Student: The target is a transcriptional regulator from Methanobrevibacter, possibly just one domain of it.

Target sequence: MISKEEKLSLAAYVITSTYREKALTVLNENGTMIPKYIAEKCHVRSNHISKTLKELKTHDLIVCINEEAHKGRVYQITPLGCEIISLIPTIKGKTRTELNDLGEVEMK

Starting minibinder: NKETREEILNLIQELMSIGRQAEQIMDKEDEIEEEEEGGGEDAEEEMEELDKQYAELEQEMDRILYRLRKAFLKLIKEEEEEQQQ

Computed backbone of the complex, before any changes:
């Protein structure tokens, strides 16, 4: 079980790449998918999606459920990946609040 | 806590900059793969250099993520201490 600060850092890792955020979000919303449909939903090139899926898989945010297949590999989000998605608003809220509060003297 | 939040924001901005550089490397690799007509050693050398650059960006990302984890832990502890008071 990884720590809360590690999960927050993974959430930051995800949002700093448009490809990682889009792919993880699409899988969270649509369940199991093949790379072609993930790429289409994300509006990214197929080879970009392949690299992105590898990155997400390396951090245990997604899994391939049929690794032995040479065609039609299927990916799905992990429980950790779902947690990371749920943390994204928290990371964006902290960043947004600091940016919106530039120049203000009082806190919310 | 304000210093910790600023540190977190700065680290996230560094991560976003590195992420953009990594995406640019992927774009360059795509261009080389599309030009593999007669590719030979020059294309292979350029791909190896790009892979090296990407690996260096991954290493830099890992260092920043480590610092970010420590900054988040500091923020969490500060918030817990405020709640206990």
């Amino acid at each position: 079980m990884i720590s809360k600060e590690e999960k927050l850092s993974l959430a930051a890792y995800v949002i700093t790449s448009t490809y990682r955020e889009k792919a993880l979000t699409v899988l969270n919303e649509n369940g199991t998918m093949i790379p072609k449909y993930i790429a289409e939903k994300c509006h990214v090139r197929s080879n970009h999606i392949s690299k992105t899926l590898k990155e997400l898989k390396t951090h245990d945010l997604i899994v391939c459920i049929n690794e032995e297949a040479h065609k039609g590999r299927v990916y799905q989000i992990t429980p950790l990946g779902c947690e990371i998605i749920s943390l994204i608003p928290t990371i964006k809220g902290k960043t947004r609040t600091e940016l919106n509060d530039l120049g203000e003297v009082e806190m919310k | 806590n304000k210093e910790t939040r600023e540190e977190i924001l700065n680290l996230i901005q560094e991560l976003m900059s590195i992420g953009r550089q990594a995406e640019q490397i992927m774009d360059k690799e795509d261009e080389i793969e599309e030009e593999e007509e007669g590719g030979g050693e020059d294309a292979e050398e350029e791909m190896e250099e790009l892979d090296k650059q990407y690996a260096e960006l991954e290493q830099e990302m890992d260092r920043i993520l480590y610092r970010l984890r420590k900054a988040f832990l500091k923020l969490i502890k500060e918030e817990e201490e405020e709640q206990q008071q």

Tutor: The structures and the changes in binding are all computed predictions, and none is confirmed by measurement.

Student: The first step is R69Y. The binder's Arg69 lies against the target's Glu5 and Glu6 and has a backbone hydrogen bond with Ser9. Does tyrosine give better predicted affinity?

Tutor: No, poorer predicted affinity, so the starting design remains our template, the best so far. The variant has no reliable placement, but losing a positive charge beside glutamates may be the cost.

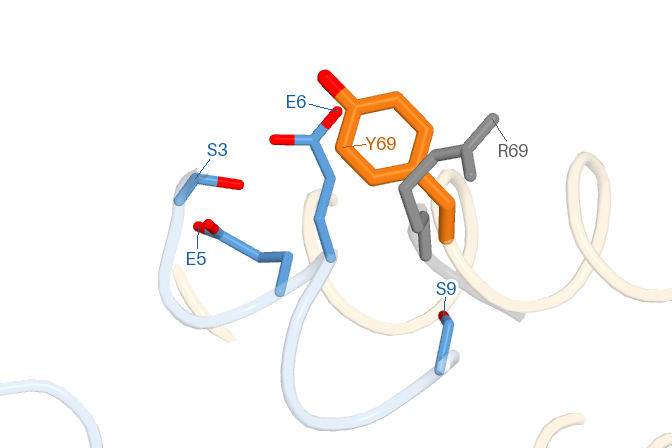
R69Y near the target's Glu5, Glu6 and Ser9, with the old side chain gray, the new one orange and target residues blue. In every panel, a dashed line is a polar contact in that particular model; the text follows the consensus of the predictions, so the two can differ.

Student: Next come F72N and L73R. Phe72 touches the target's Glu5, Leu8, Ser9 and Ile91, and Leu73 touches Glu5. Is this variant predicted to give tighter binding, making it worth synthesizing?

Tutor: No, it is predicted to bind far worse, and how it sits is uncertain. Both substitutions make hydrophobic side chains polar, which may spoil the packing, though their effects can't be separated.

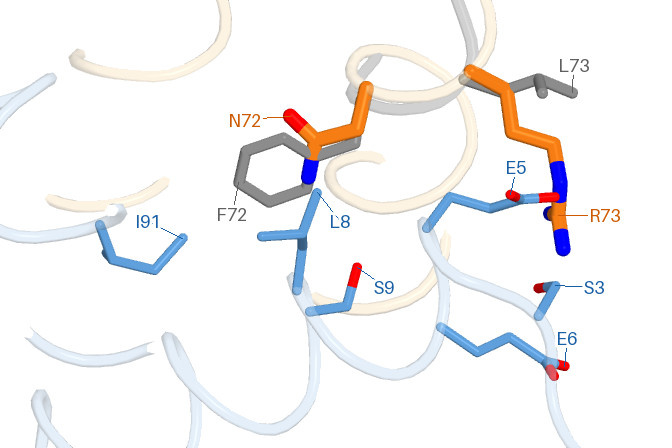
F72N and L73R laid onto the earlier design's pose, near the target's Glu5, Leu8, Ser9 and Ile91.

Student: Asp27 only grazes the target's Tyr19 and His48. How does D27A look for binding?

Tutor: Unremarkable, with predicted binding about unchanged, so the template stays. Ala27 makes no lasting contact, and the binder's Glu23 no longer rests against Tyr19. The aspartate seems to contribute little.

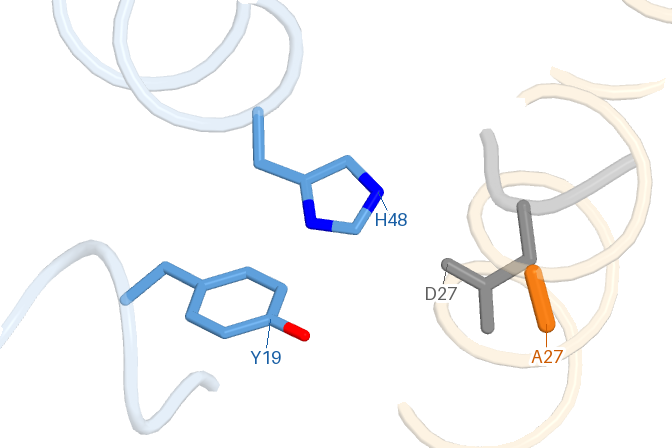
D27A beside the target's Tyr19 and His48.

Student: Leu15 rests against the target's Thr16. Does L15V improve on the template's predicted affinity?

Tutor: No, predicted affinity is far poorer. There is no dependable pose to inspect, but valine is shorter and branches near the backbone, so it may not reach the target's helix.

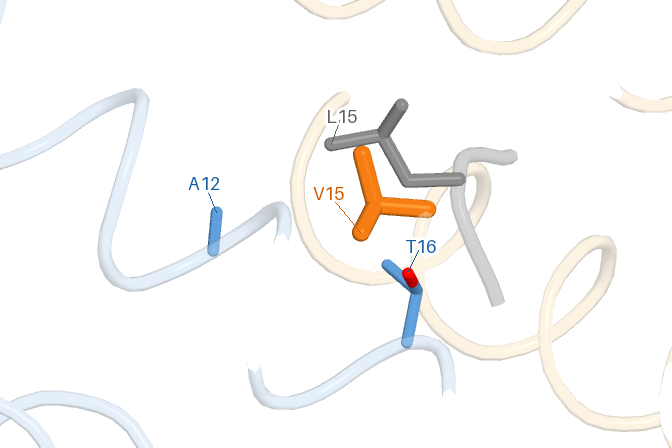
L15V near the target's Ala12 and Thr16.

Student: Is D27Y with I76V worth making? Asp27 skims the target's Tyr19 and His48, while Ile76 touches Lys4 and Glu5.

Tutor: No, it is predicted to bind worse. Tyrosine might crowd its neighbors, or valine might give up useful packing. With both changed and the pose uncertain, I can't say which.

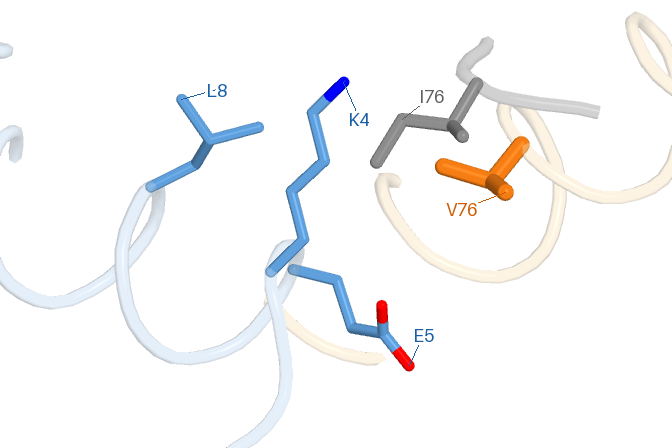
I76V near the target's Lys4, Glu5 and Leu8.

Student: Leu9 meets the target's Thr95 and Glu98. How does L9V look?

Tutor: Promising: predicted binding improves, and this becomes the template. Val9 contacts the target's Leu99 instead. A compact hydrophobic group may fit better against that leucine than the longer one did against polar residues.

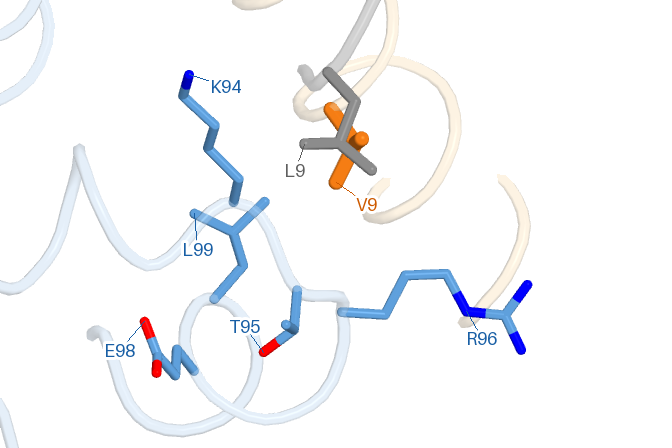
L9V near the target's Thr95, Glu98 and Leu99.

Student: Back to Leu15, against the target's Thr16. Does L15F give better computed affinity than the new template?

Tutor: No, far poorer in the prediction. Phe15 reaches the target's Tyr13 as well as Thr16, and the binder's Arg5 gains a salt bridge to Glu98. But the binder's Leu65 loses Tyr13, while it and Leu68 meet Ser9. The rigid ring may disturb the surrounding fit despite the added contacts.

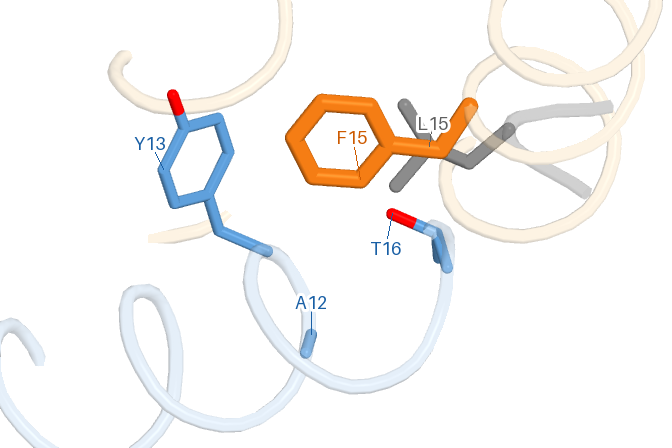
L15F beside the target's Ala12, Tyr13 and Thr16.

Student: Leu68 just brushes the target's Ser9 and Ala12. Is L68Y worth synthesizing?

Tutor: No, it is expected to bind far worse. The variant can't be placed with confidence, but a light contact need not mean spare room, and tyrosine may be too bulky here.

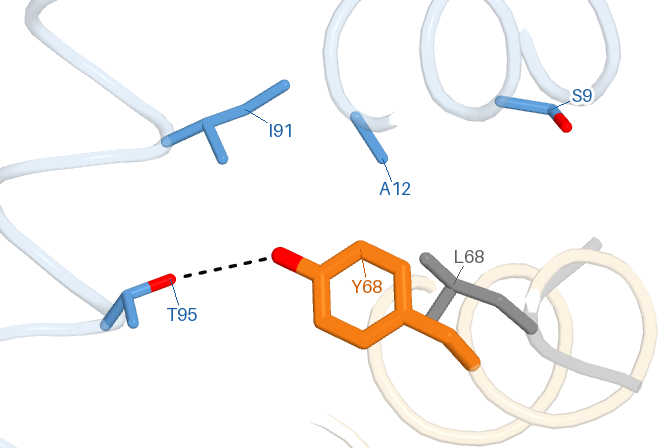
L68Y near the target's Ser9, Ala12, Ile91 and Thr95.

Student: How do L15M and M16A look together? Leu15 touches the target's Thr16, and Met16 touches its Ile15 and Thr16.

Tutor: Promising: predicted binding improves, and both enter the template. Met15 spans the target's Ala12, Tyr13 and Thr16, while Ala16 keeps Thr16. The binder's Ile12 gains Ala12, Leu65 gains Ser9, and Asp51 forms a salt bridge to the target's Lys51, although Arg69 loses its bridge to Glu6. Flexible methionine may follow this surface while alanine makes room, but neither can take sole credit.

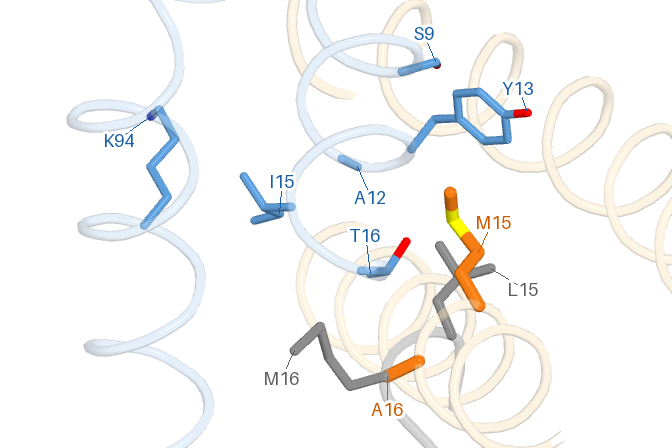
L15M and M16A near the target's Ala12, Tyr13, Ile15 and Thr16.

Student: Leu68 now lies against the target's Ser9. Does L68I raise the modelled affinity?

Tutor: No, predicted affinity is about equal, so leucine stays. Ile68 keeps Ser9, though the binder's Ile12 loses Ala12 and Arg69 loses its hydrogen bond with Ser9. A side chain of the same size seems tolerated where tyrosine is not.

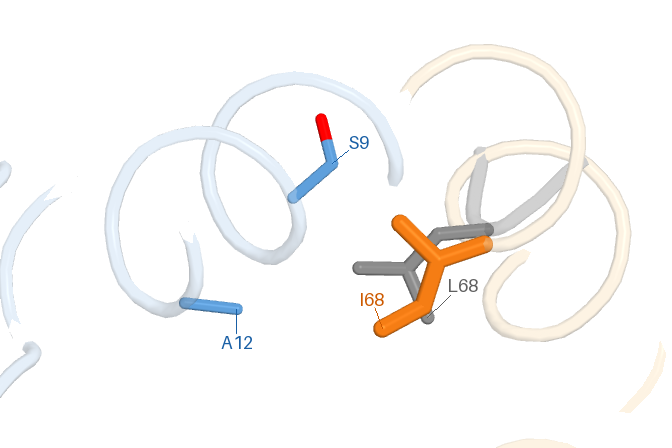
L68I beside the target's Ser9 and Ala12.

Student: Val9 touches the target's Leu99, and Leu73 its Glu5. Is V9I with L73A worth making?

Tutor: Probably not; predicted binding looks unchanged, and the template stands. Ile9 meets Glu98 instead, and Ala73 still reaches Glu5. Position 73 may not need a large side chain, unless opposing effects cancel.

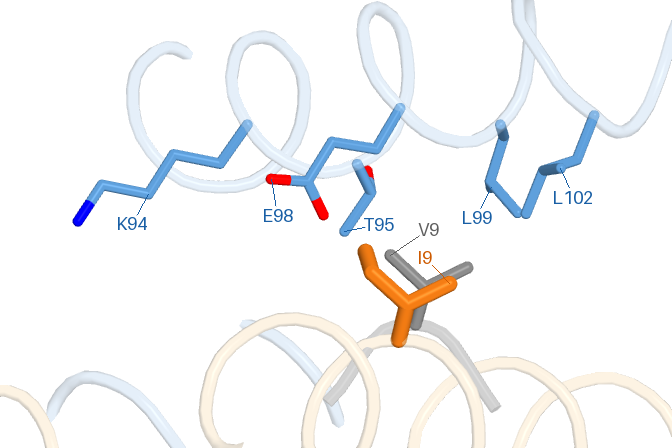
V9I near the target's Thr95, Glu98 and Leu99.

Student: Glu23 hydrogen-bonds to the target's Thr18, including its backbone, and leans on Tyr19. Glu29 forms a salt bridge with the target's Lys51. How does E23D with E29Y look?

Tutor: Poor; predicted binding deteriorates. Asp23 keeps Tyr19 but loses the Thr18 bonds, probably because it is too short. Tyr29 touches Lys51 without a charge to pair with it. Either loss could matter.

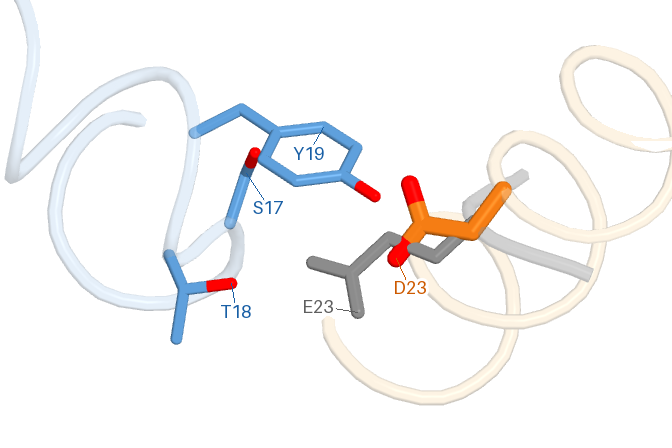
E23D beside the target's Ser17, Thr18 and Tyr19.

Student: Next are E23Q, at that same Thr18 and Tyr19 site, and L65A, where leucine touches the target's Ser9 and Tyr13. Is the expected affinity better?

Tutor: No, it is predicted to be poorer. Gln23 hydrogen-bonds to Tyr19 instead of Thr18, and Ala65 has a backbone hydrogen bond with Ser9 but loses Tyr13. The binder's Arg69 regains its bridge to Glu6, while Ile12, Ala16 and Met26 each lose contact with a partner. Thr18 may prefer a charged acceptor, or alanine may leave a gap.

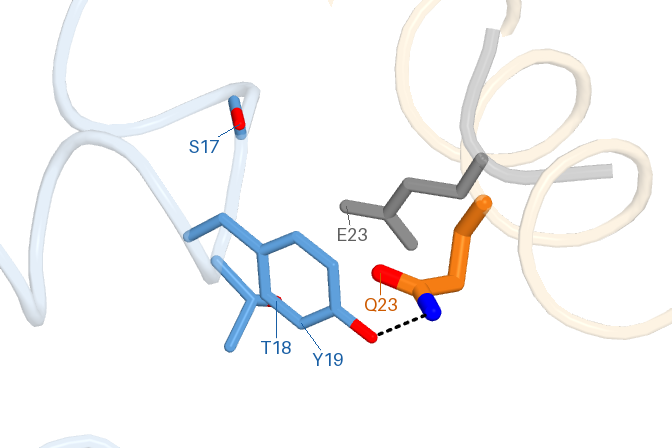
E23Q beside the target's Ser17, Thr18 and Tyr19.

Student: Met15 covers the target's Ala12, Tyr13 and Thr16. Is M15Q worth synthesizing?

Tutor: No, it is predicted to bind far worse. Gln15 keeps Ala12 and Thr16 but loses Tyr13. The binder's Ala16 also loses Thr16, and the contacts around Ser9 rearrange. Glutamine is about as long as methionine, so the likely problem is a polar amide in a spot that favors hydrophobic packing.

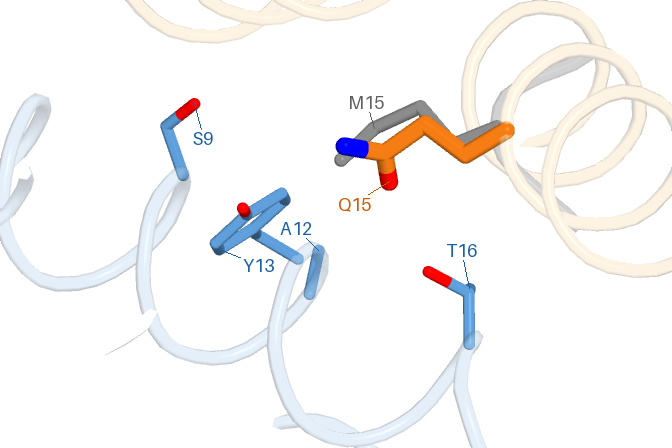
M15Q near the target's Ser9, Ala12, Tyr13 and Thr16.

Student: Glu34 has a salt bridge to the target's Arg45, and Phe72 touches Glu5, Leu8, Ser9 and Ile91. How does E34W with F72M look?

Tutor: Unremarkable, with predicted binding about unchanged, so neither is kept. Trp34 hardly reaches Arg45, and Met72 retains only Glu5 and Leu8. Those losses don't explain the neutral result. Perhaps methionine supplies enough hydrophobic bulk and the binder's nearby acids satisfy Arg45.

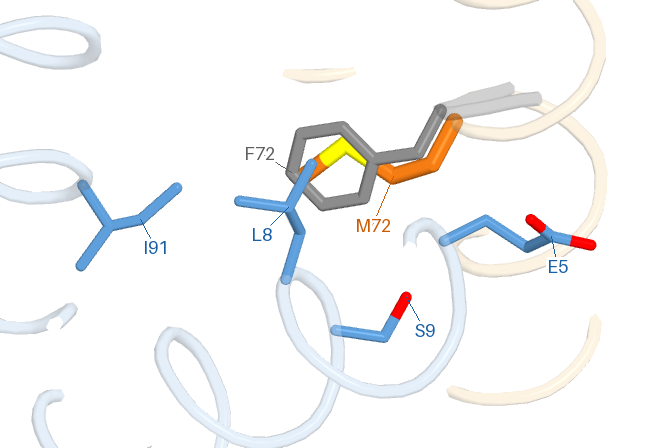
F72M near the target's Glu5, Leu8, Ser9 and Ile91.

Student: Now L65N with R69Y. Leu65 touches the target's Ser9 and Tyr13, while Arg69 meets Glu5, Glu6 and Ser9. Does this beat the template's computed affinity?

Tutor: No, predicted affinity is poorer. Asn65 hydrogen-bonds to Ser9's backbone but loses Tyr13, and Tyr69 keeps arginine's contacts without its charge. Elsewhere the binder's Glu23 and Tyr54 gain packing, while Ile12, Ala16 and Ile76 lose some. R69Y is also unfavorable alone on the starting design, so asparagine's share is unclear.

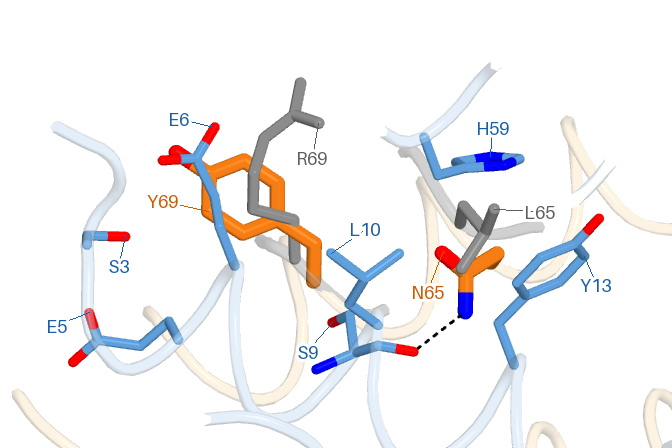
L65N and R69Y near the target's Glu5, Glu6, Ser9 and Tyr13.

Student: Met26 lies against the target's Tyr19, His48 and Lys51, with a backbone hydrogen bond involving His48. Glu34 pairs with Arg45. Is M26Y with E34D worth making?

Tutor: Yes, likely worth it: predicted binding improves, and this becomes the template. Tyr26 and Asp34 keep the same partners, while the binder's Ala16 loses Thr16, so the contacts alone don't explain the gain. A ring may fit well between the target's Tyr19 and His48, but the shorter acid could also contribute.

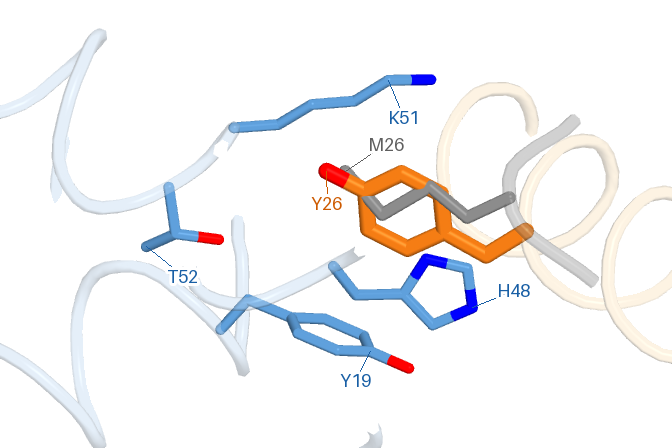
M26Y among the target's Tyr19, His48, Lys51 and Thr52.

Student: Which design is best overall?

Tutor: That one, carrying L9V, L15M, M16A, M26Y and E34D. It is predicted to bind far better than the start, with a confidently modelled interface.

Final sequence: NKETREEIVNLIQEMASIGRQAEQIYDKEDEIEDEEEGGGEDAEEEMEELDKQYAELEQEMDRILYRLRKAFLKLIKEEEEEQQQ

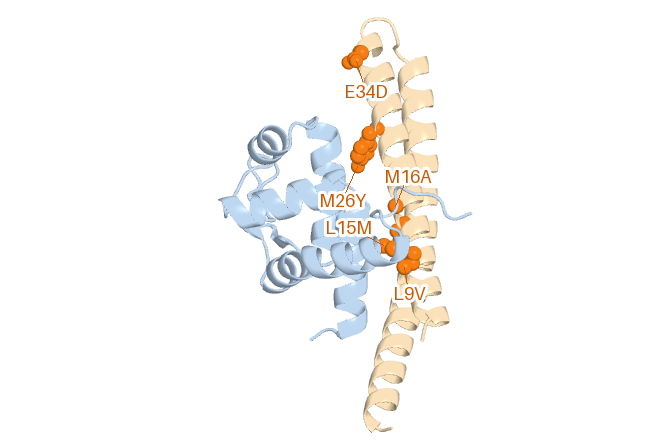
The whole final complex, with the target pale blue, the binder pale orange and side chains that differ from the start as orange spheres.

Student: So what does this target want from a binder?

Tutor: The predictions favor closely fitted hydrophobic side chains along the target's helix from Lys4 to Thr16. Binder position 15 is especially sensitive: methionine, introduced with Ala16, suits the target's Ala12, Tyr13 and Thr16, whereas valine, phenylalanine and glutamine all fare far worse. On the binder's second helix, they favor leucine at 65, leucine or isoleucine at 68, and phenylalanine or perhaps methionine at 72. Compact Val9 suits the separate patch at the target's Leu99.

Around these, they favor matched polar groups: the binder's Arg69 beside Glu5 and Glu6, its Glu23 bonding to Thr18, and its acids at 29, 30, 33, 34 and 51 facing the target's Arg45 and Lys51. Tyr26, introduced with Asp34, sits among the target's Tyr19, His48 and Lys51.

They argue against tyrosine at 68 or 69. Less certainly, since these substitutions come in pairs, they also disfavor small or polar residues at 65, asparagine at 72, and shortening or neutralizing Glu23.